# Shaping a nanobody against a DUF4186 domain-containing protein

The nanobody covers a largely helical surface of its target, a bacterial DUF4186 domain-containing protein. Hydrophobic side chains lie among charged ones here, and loops, including the C-terminal tail, complete the site.

Target sequence: MDELDARLHRIGQHHFRAKFRLRGRDRAIVDLRGMTTVRKHARELIERRLAPAEPRNDGRQTPYRGHPVFVAQHATATCCRTCLHRWHDIPAGRPLDAAEQEYVVEAICRWIVGQYAPDAPPPD

Starting nanobody (VHH): QLQLVESGGGLVQAGGSLRLSCTASGSADAMGWFRQGPGKEREFVAYINWDGTRIYYADSVKGRFTISRDNAKNTLYLQMNSLKSEDTAVYYCAAARPRGISELVWGKGTRVTVSS

Structure prediction before any mutation:
Amino acid sequence: MDELDARLHRIGQHHFRAKFRLRGRDRAIVDLRGMTTVRKHARELIERRLAPAEPRNDGRQTPYRGHPVFVAQHATATCCRTCLHRWHDIPAGRPLDAAEQEYVVEAICRWIVGQYAPDAPPPD
Amino acid sequence: QLQLVESGGGLVQAGGSLRLSCTASGSADAMGWFRQGPGKEREFVAYINWDGTRIYYADSVKGRFTISRDNAKNTLYLQMNSLKSEDTAVYYCAAARPRGISELVWGKGTRVTVSS
Repeated sequence: MDELDARLHRIGQHHFRAKFRLRGRDRAIVDLRGMTTVRKHARELIERRLAPAEPRNDGRQTPYRGHPVFVAQHATATCCRTCLHRWHDIPAGRPLDAAEQEYVVEAICRWIVGQYAPDAPPPD
Repeated sequence: QLQLVESGGGLVQAGGSLRLSCTASGSADAMGWFRQGPGKEREFVAYINWDGTRIYYADSVKGRFTISRDNAKNTLYLQMNSLKSEDTAVYYCAAARPRGISELVWGKGTRVTVSS
């Protein structure tokens, strides 16, 4: 288990974060589009909505539904800059650099894949 | 505007068969079937890509259900054999648009009731 897996496990123990599950229409997007496309969506959404130095409403406008990335952001504490600082030690007040954006995307995608049984992974 | 219309649902005895159809009003990329039983979340049933070379099934339906598509008719099918009471649900057709981040396109659903 690498450091990101260990961190995501700790975050997933939090009462609020433990409640999120990928199901229904949000899960269906992964089922029909595959993880290659969902990862591309994650990069686009994070760059636009979370990465700016001062995101609109501190990124607190992350929806709870509508795309698997949004559900994952709440489950992994990557939903706002305050959460990134608190749970991932990424400071607010400056734009996320490319490595930080990829870190967030990886956390999101690992959580999404983890919502599937090991013998029935999501499609590529 | 892509639209999907399902048909073929009905009442059937356990062990019986039904064939569902879904007609699309235009081109769709990957397509699939989902279902929602009483009081349950909508769940994946089967997937087929554009040219039919990649097909996946939920474990609960493997060996009993067959997904297929006829692109000349813009129609997706689900052949359901050896039906069980657990298969009782509203069945929904879904399609991915060829481009964009947008949500999937969904049909209105067709009800399947399996009596014991």

All structures here are predicted, and every verdict on binding is computed from them rather than measured. Numbering runs sequentially along each chain and follows no antibody scheme.

At the start, binder F34, F44, Y47, A96, L104 and W106 lie along the target helix spanning R25 to R33. Binder I101 meets target H41 and L45, and binder Y56 meets target P123. Each mutant is made from, and compared with, the best design so far, called the parent sequence. Edits are always in the binder.

## 1. What do Y47->V and S102->Q do together?

Result: The pair is predicted to be very helpful, and both edits enter the parent sequence.

At framework position 47, the smaller valine keeps tyrosine's contact with target L32, which binder A30 now also reaches. In the CDR3 loop, Q102 only grazes target R33, as serine does. Removing the bulky ring may let the helix settle better, but neither edit can be credited alone.

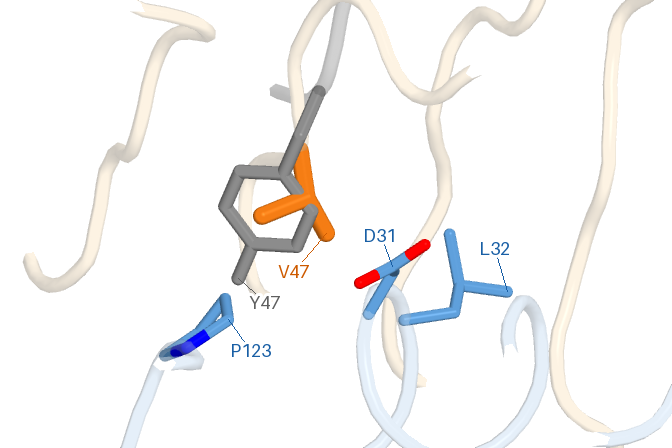
Y47->V, with the old side chain in gray, the new one in orange, and target D31, L32 and P123 in blue. Dashes in these pictures mark polar contacts in a single prediction; the discussion ignores those that don't recur across predictions.

## 2. How does a mutant with A96->L and Q102->V fare?

Result: It is predicted to be strongly harmful, so the parent sequence stays.

Binder A96 rests on target R33, and leucine reaches target L32 as well. V102 exchanges a faint touch on target R33 for packing against target I29. However, binder I101 loses target L45, and binder L104 leaves target A28 and I29 for R25. The new hydrophobic side chains may be displacing their neighbors.

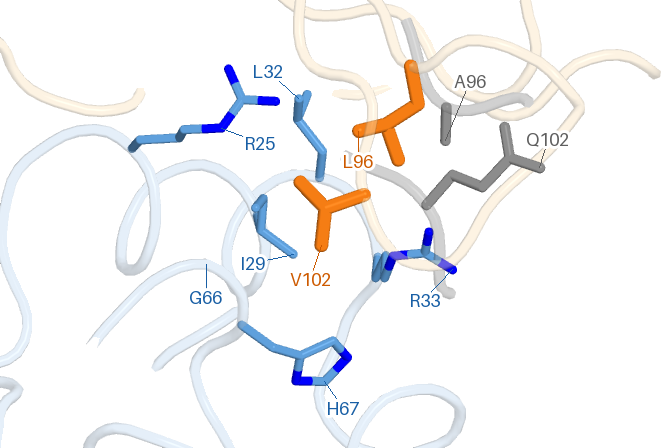
Q102->V and A96->L among target R25, I29, L32, R33, G66 and H67.

## 3. What follows from G100->L?

Result: This edit is predicted to be helpful, and L100 joins V47 and Q102 in the parent sequence.

Either residue makes a backbone hydrogen bond to target R33, so the differences lie elsewhere. Binder V47 gains target P123, binder A94 gains target L32, and binder Q102 forms a backbone hydrogen bond to target R25. Binder F34 and L104 lose some helix contacts. Leucine allows fewer backbone shapes than glycine and may hold CDR3 in a useful one.

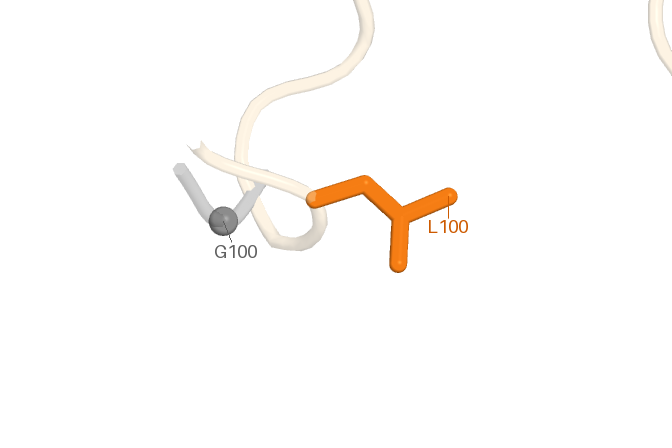
G100->L, with no target residue near enough to be drawn.

## 4. What is the effect of I101->R?

Result: Arginine is predicted to be very harmful here and is not kept.

Isoleucine nestles against target H41 and L45, whereas arginine finds no lasting partner. The flanking binder residues, L100 and Q102, also lose their backbone hydrogen bonds. A long, charged chain probably suits this partly hydrophobic patch poorly, leaving the loop without an anchor.

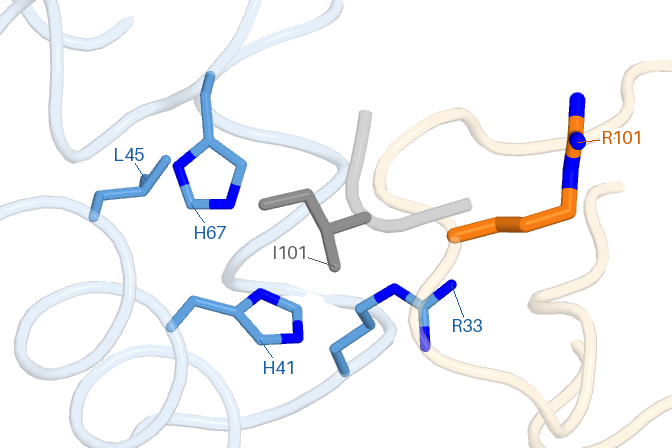
I101->R beside target R33, H41, L45 and H67.

## 5. What happens with Y56->F and L104->F?

Result: Together they are predicted to be strongly harmful, and both are dropped.

F56 lacks tyrosine's hydroxyl but still lies against target P123 and D124. F104 keeps leucine's contacts with target R25 and I29, adding target A28, L32 and a backbone hydrogen bond to R25. Meanwhile, binder A94 loses target L32 and binder Q102 loses target G66. Crowding at the helix is possible, though the two edits cannot be separated.

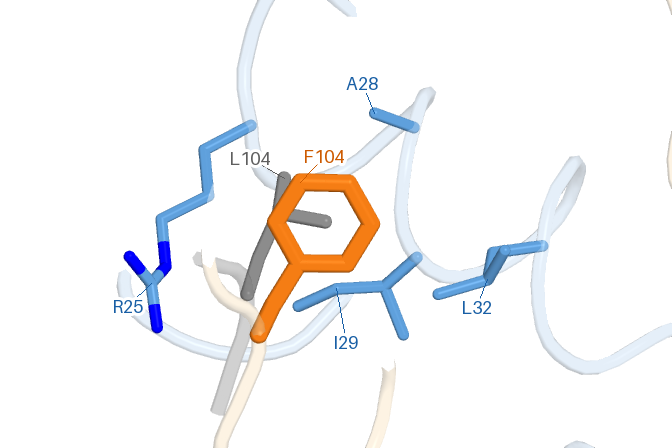
L104->F next to target R25, A28, I29 and L32.

## 6. How does the design respond to A94->R?

Result: The edit is predicted to be severely harmful, so alanine remains.

Binder A94, at the base of CDR3, sits against target L32. The mutant cannot be placed reliably on the target, so its contacts are unknown. A large, charged side chain plausibly has no room where a methyl group meets a leucine.

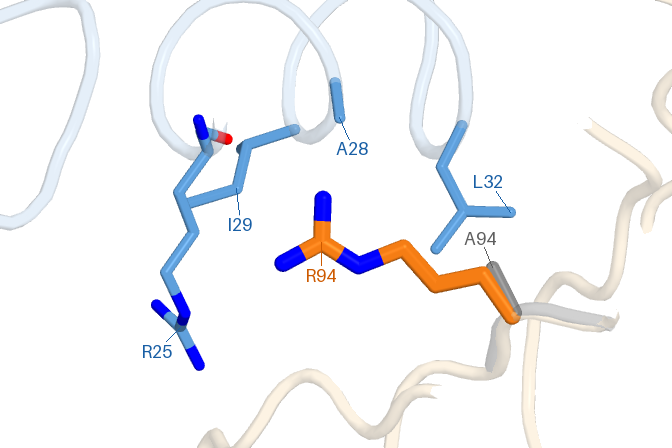
A94->R laid onto the earlier design's pose, with target R25, A28, I29 and L32.

## 7. What does Q102->L do?

Result: The swap is predicted to be harmless, with essentially no change, and the parent sequence keeps glutamine.

Leucine preserves the backbone hydrogen bond to target R25 and the contact with target H67, while trading target G66 for F70. Glutamine's amide therefore seems dispensable when a side chain of similar size takes its place.

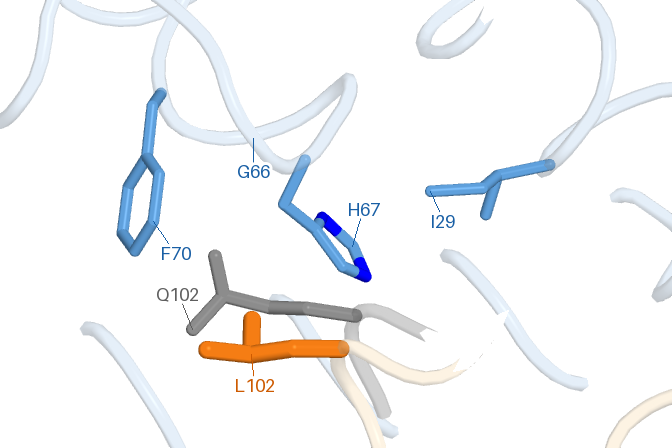
Q102->L near target I29, G66, H67 and F70.

## 8. What comes of A95->S?

Result: Serine is predicted to be harmful and is set aside.

Both residues merely brush target L32. Around them, contact with target L32 passes from binder A94 to A96, binder L104 moves from target R25 to A28, and binder I101 gains a backbone hydrogen bond to target R33. The hydroxyl may shift the base of CDR3, although the contacts give no clear cause.

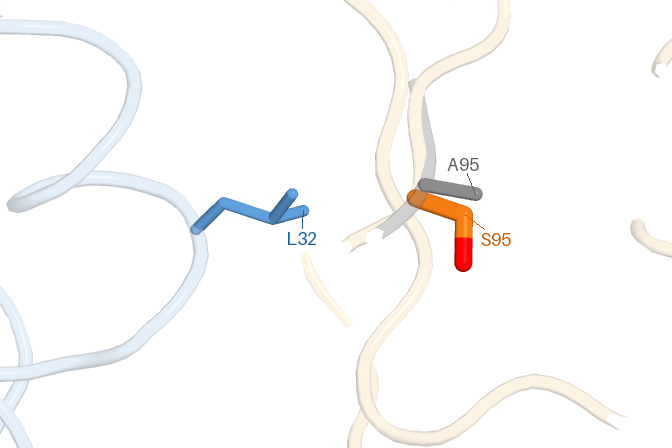
A95->S beside target L32.

## 9. How does A96->M turn out?

Result: This mutant is predicted to be harmful, and A96 stays.

In this parent sequence, alanine only skims target L32 and R33, while methionine presses on both. Gains elsewhere include a salt bridge from binder D29 to target R33, but binder A94, I101 and Q102 lose target L32, L45 and G66, respectively. As with leucine in mutant 2, bulk here may push the loop out of place.

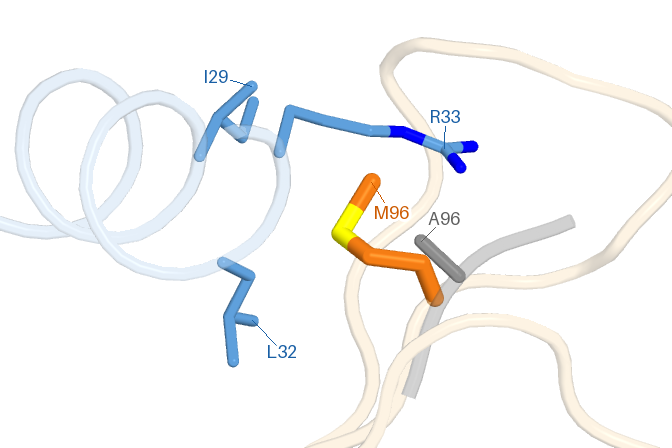
A96->M with target I29, L32 and R33.

## 10. What do V47->Y and Q102->S do together?

Result: Restoring these starting residues is predicted to be very harmful, so the parent sequence is unchanged.

Tyrosine keeps target L32 but loses valine's contact with target P123. Serine gives up target G66, H67 and the backbone hydrogen bond to R25, and just grazes target I29. Binder R42 also comes near target R25, placing two positive charges together. This agrees with mutant 1, again without showing which position matters more.

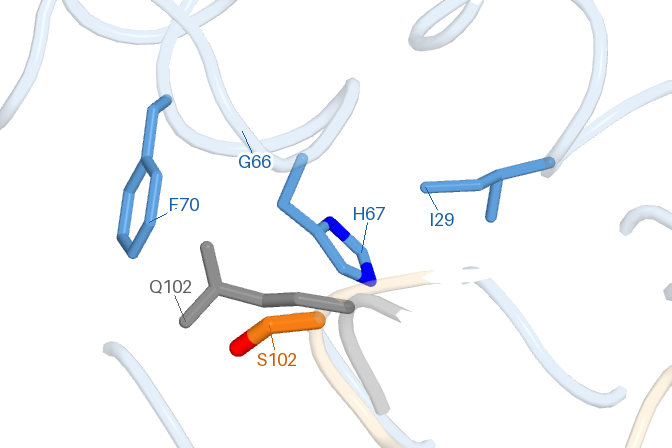
Q102->S near target I29, G66, H67 and F70.

## 11. What is the effect of A30->F with M31->K?

Result: The combination is predicted to be severely harmful and is discarded.

In the parent sequence, binder A30 rests against target L32, which binder M31 scarcely reaches. The mutant has no dependable placement. Phenylalanine might clash with the helix, or lysine might disturb a position that usually faces the nanobody's core.

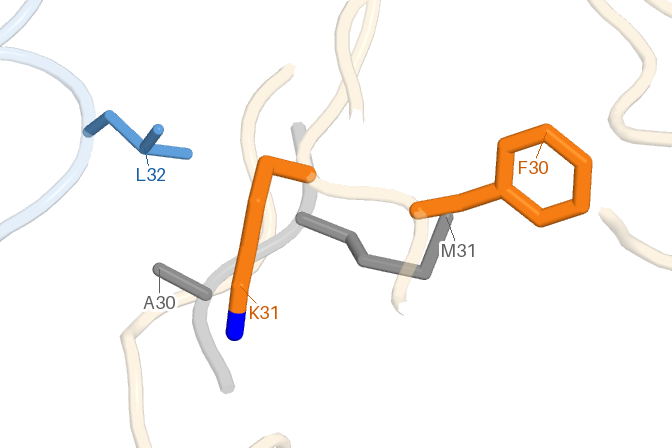
M31->K and A30->F with target L32.

## 12. What happens with Y56->V and P98->N?

Result: These edits are predicted to be strongly harmful, and neither is carried forward.

Binder Y56 spans target P123 and D124, but valine reaches only the proline, which binder V47 now loses. N98 lacks P98's light touch on target R33, and binder Q102 loses target G66. A smaller platform for the target's tail, a floppier CDR3, or both could be responsible.

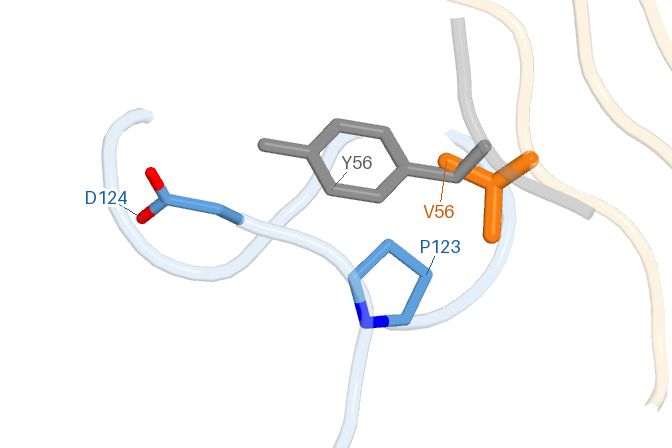
Y56->V beside target P123 and D124.

## 13. How does a mutant with V47->L and A95->G fare?

Result: It is predicted to be very harmful, leaving the parent sequence in place.

Leucine retains valine's contacts with target L32 and P123, and glycine, like alanine, hardly meets target L32. These contacts explain little. Despite some gains elsewhere, binder A94 loses target L32, while binder Q102 and L104 lose their hold on target R25. The base of CDR3 may shift as in mutant 8, but L47 could also contribute.

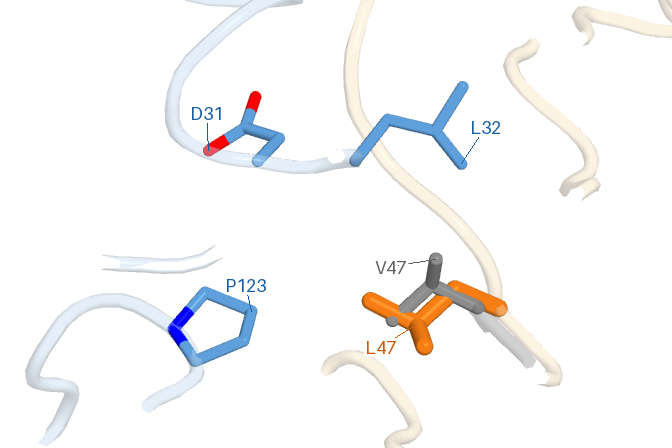
V47->L with target D31, L32 and P123.

## 14. What follows from I101->F?

Result: Phenylalanine is predicted to be harmful, so isoleucine is retained.

The ring lies against target E44 instead of H41 and L45. Binder L100 takes over target H41, and the backbone hydrogen bond of binder Q102 switches from target R25 to R33. The patch appears to need a particular shape as well as hydrophobicity.

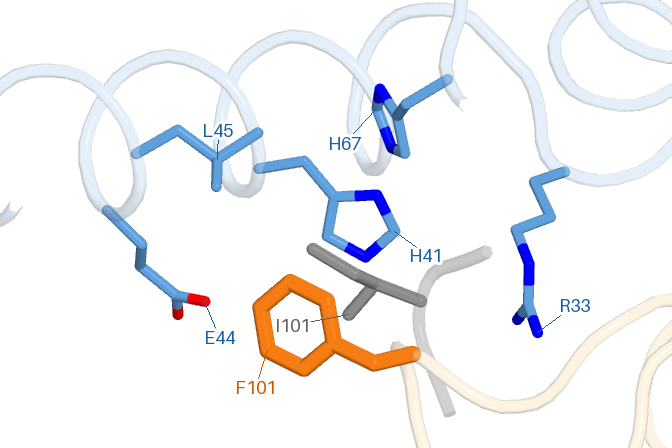
I101->F among target R33, H41, E44, L45 and H67.

## 15. What comes of I101->L and L104->V?

Result: Though conservative, the pair is predicted to be strongly harmful and is not adopted.

Where isoleucine sits firmly on target H41 and L45, leucine only brushes target L45 and H67. V104 keeps target R25 and I29 and adds L32. Looser packing at binder position 101 would fit mutants 4 and 14, but its share of the effect is not isolated.

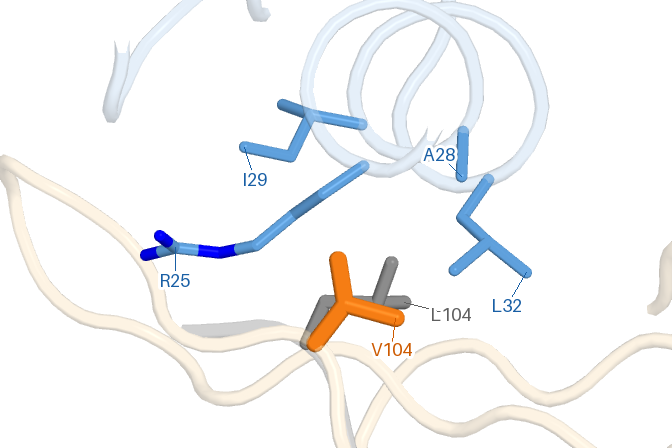
L104->V next to target R25, A28, I29 and L32.

## 16. What does L104->Q do?

Result: The edit is predicted to be harmful, and leucine stays.

Glutamine hydrogen-bonds to the backbone of target R25 and touches target L32, but gives up leucine's packing against target R25 and I29. Binder Q102 loses its own bond to target R25, and binder D59 approaches the similarly charged target D119. The new polar contact probably does not repay the lost nonpolar fit.

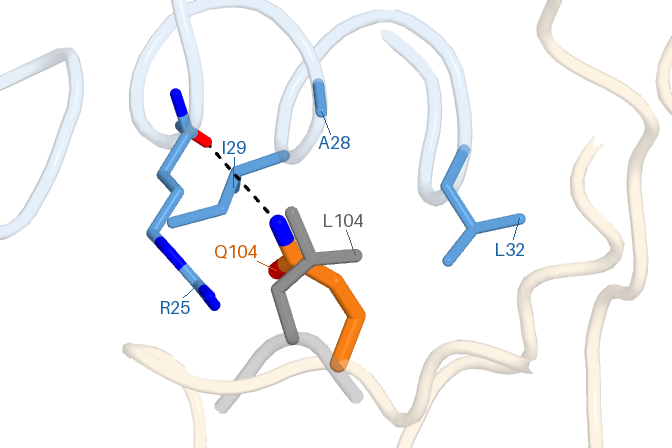
L104->Q with target R25, A28, I29 and L32.

## 17. How does the design respond to R54->Q and E103->A?

Result: This pair is predicted to be harmful, and neither edit is kept.

Binder R54, in CDR2, holds target D124 through a salt bridge and a hydrogen bond to its backbone. Binder E103 makes a backbone hydrogen bond to target R33. Neither replacement keeps a stable contact. Neutral glutamine cannot form the salt bridge, while alanine may act through loop shape, and either could account for the result.

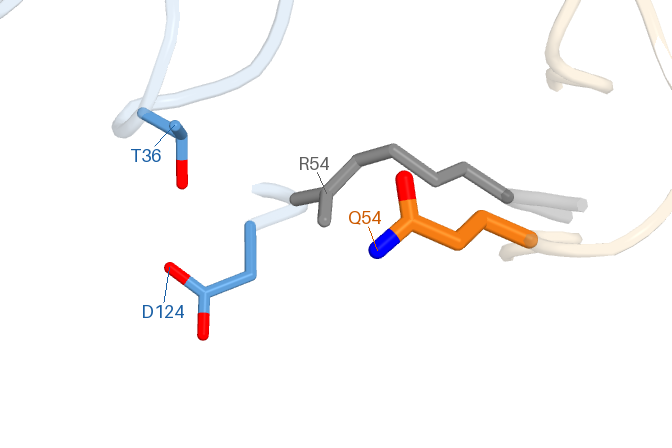
R54->Q near target T36 and D124.

## The best design and what this target wants

Mutant 3 is the best overall. It carries Y47->V, G100->L and S102->Q, and its predicted binding is far better than that of the starting nanobody.

Final sequence: QLQLVESGGGLVQAGGSLRLSCTASGSADAMGWFRQGPGKEREFVAVINWDGTRIYYADSVKGRFTISRDNAKNTLYLQMNSLKSEDTAVYYCAAARPRLIQELVWGKGTRVTVSS

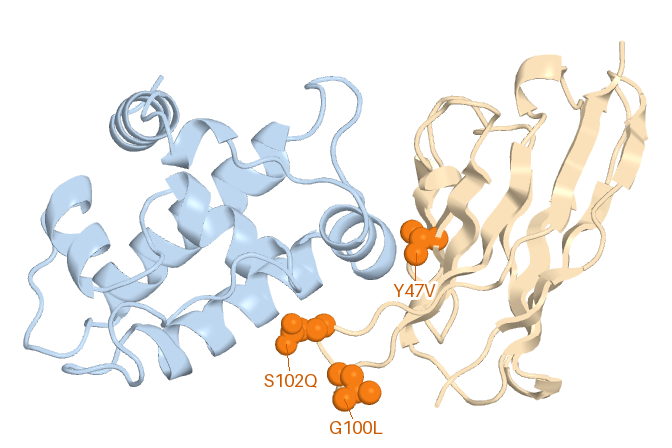
The whole final complex, with the target in pale blue, the binder in pale orange and side chains that differ from the start as orange spheres.

The predictions favor a close, mostly hydrophobic fit along the target helix from R25 to R33. Small binder residues A30 and A94 meet target L32 alongside binder V47, while binder F34, F44, L104 and W106 cover the neighboring turns. Binder I101 suits target H41 and L45 better than arginine or phenylalanine does.

In CDR3, the models favor leucine over glycine at 100 and accept glutamine or leucine at 102, with backbone hydrogen bonds tying the loop to target R25 and R33. At the target's tail, P123 and D124, they favor the binder's aromatic Y56 and positive R54, although that evidence comes from paired edits.

The predictions argue against bulk at binder positions 94 and 96, replacing the alanine at 95, charge at 101 and a polar side chain at 104. Extra contacts from a larger residue tend not to help when its neighbors lose theirs.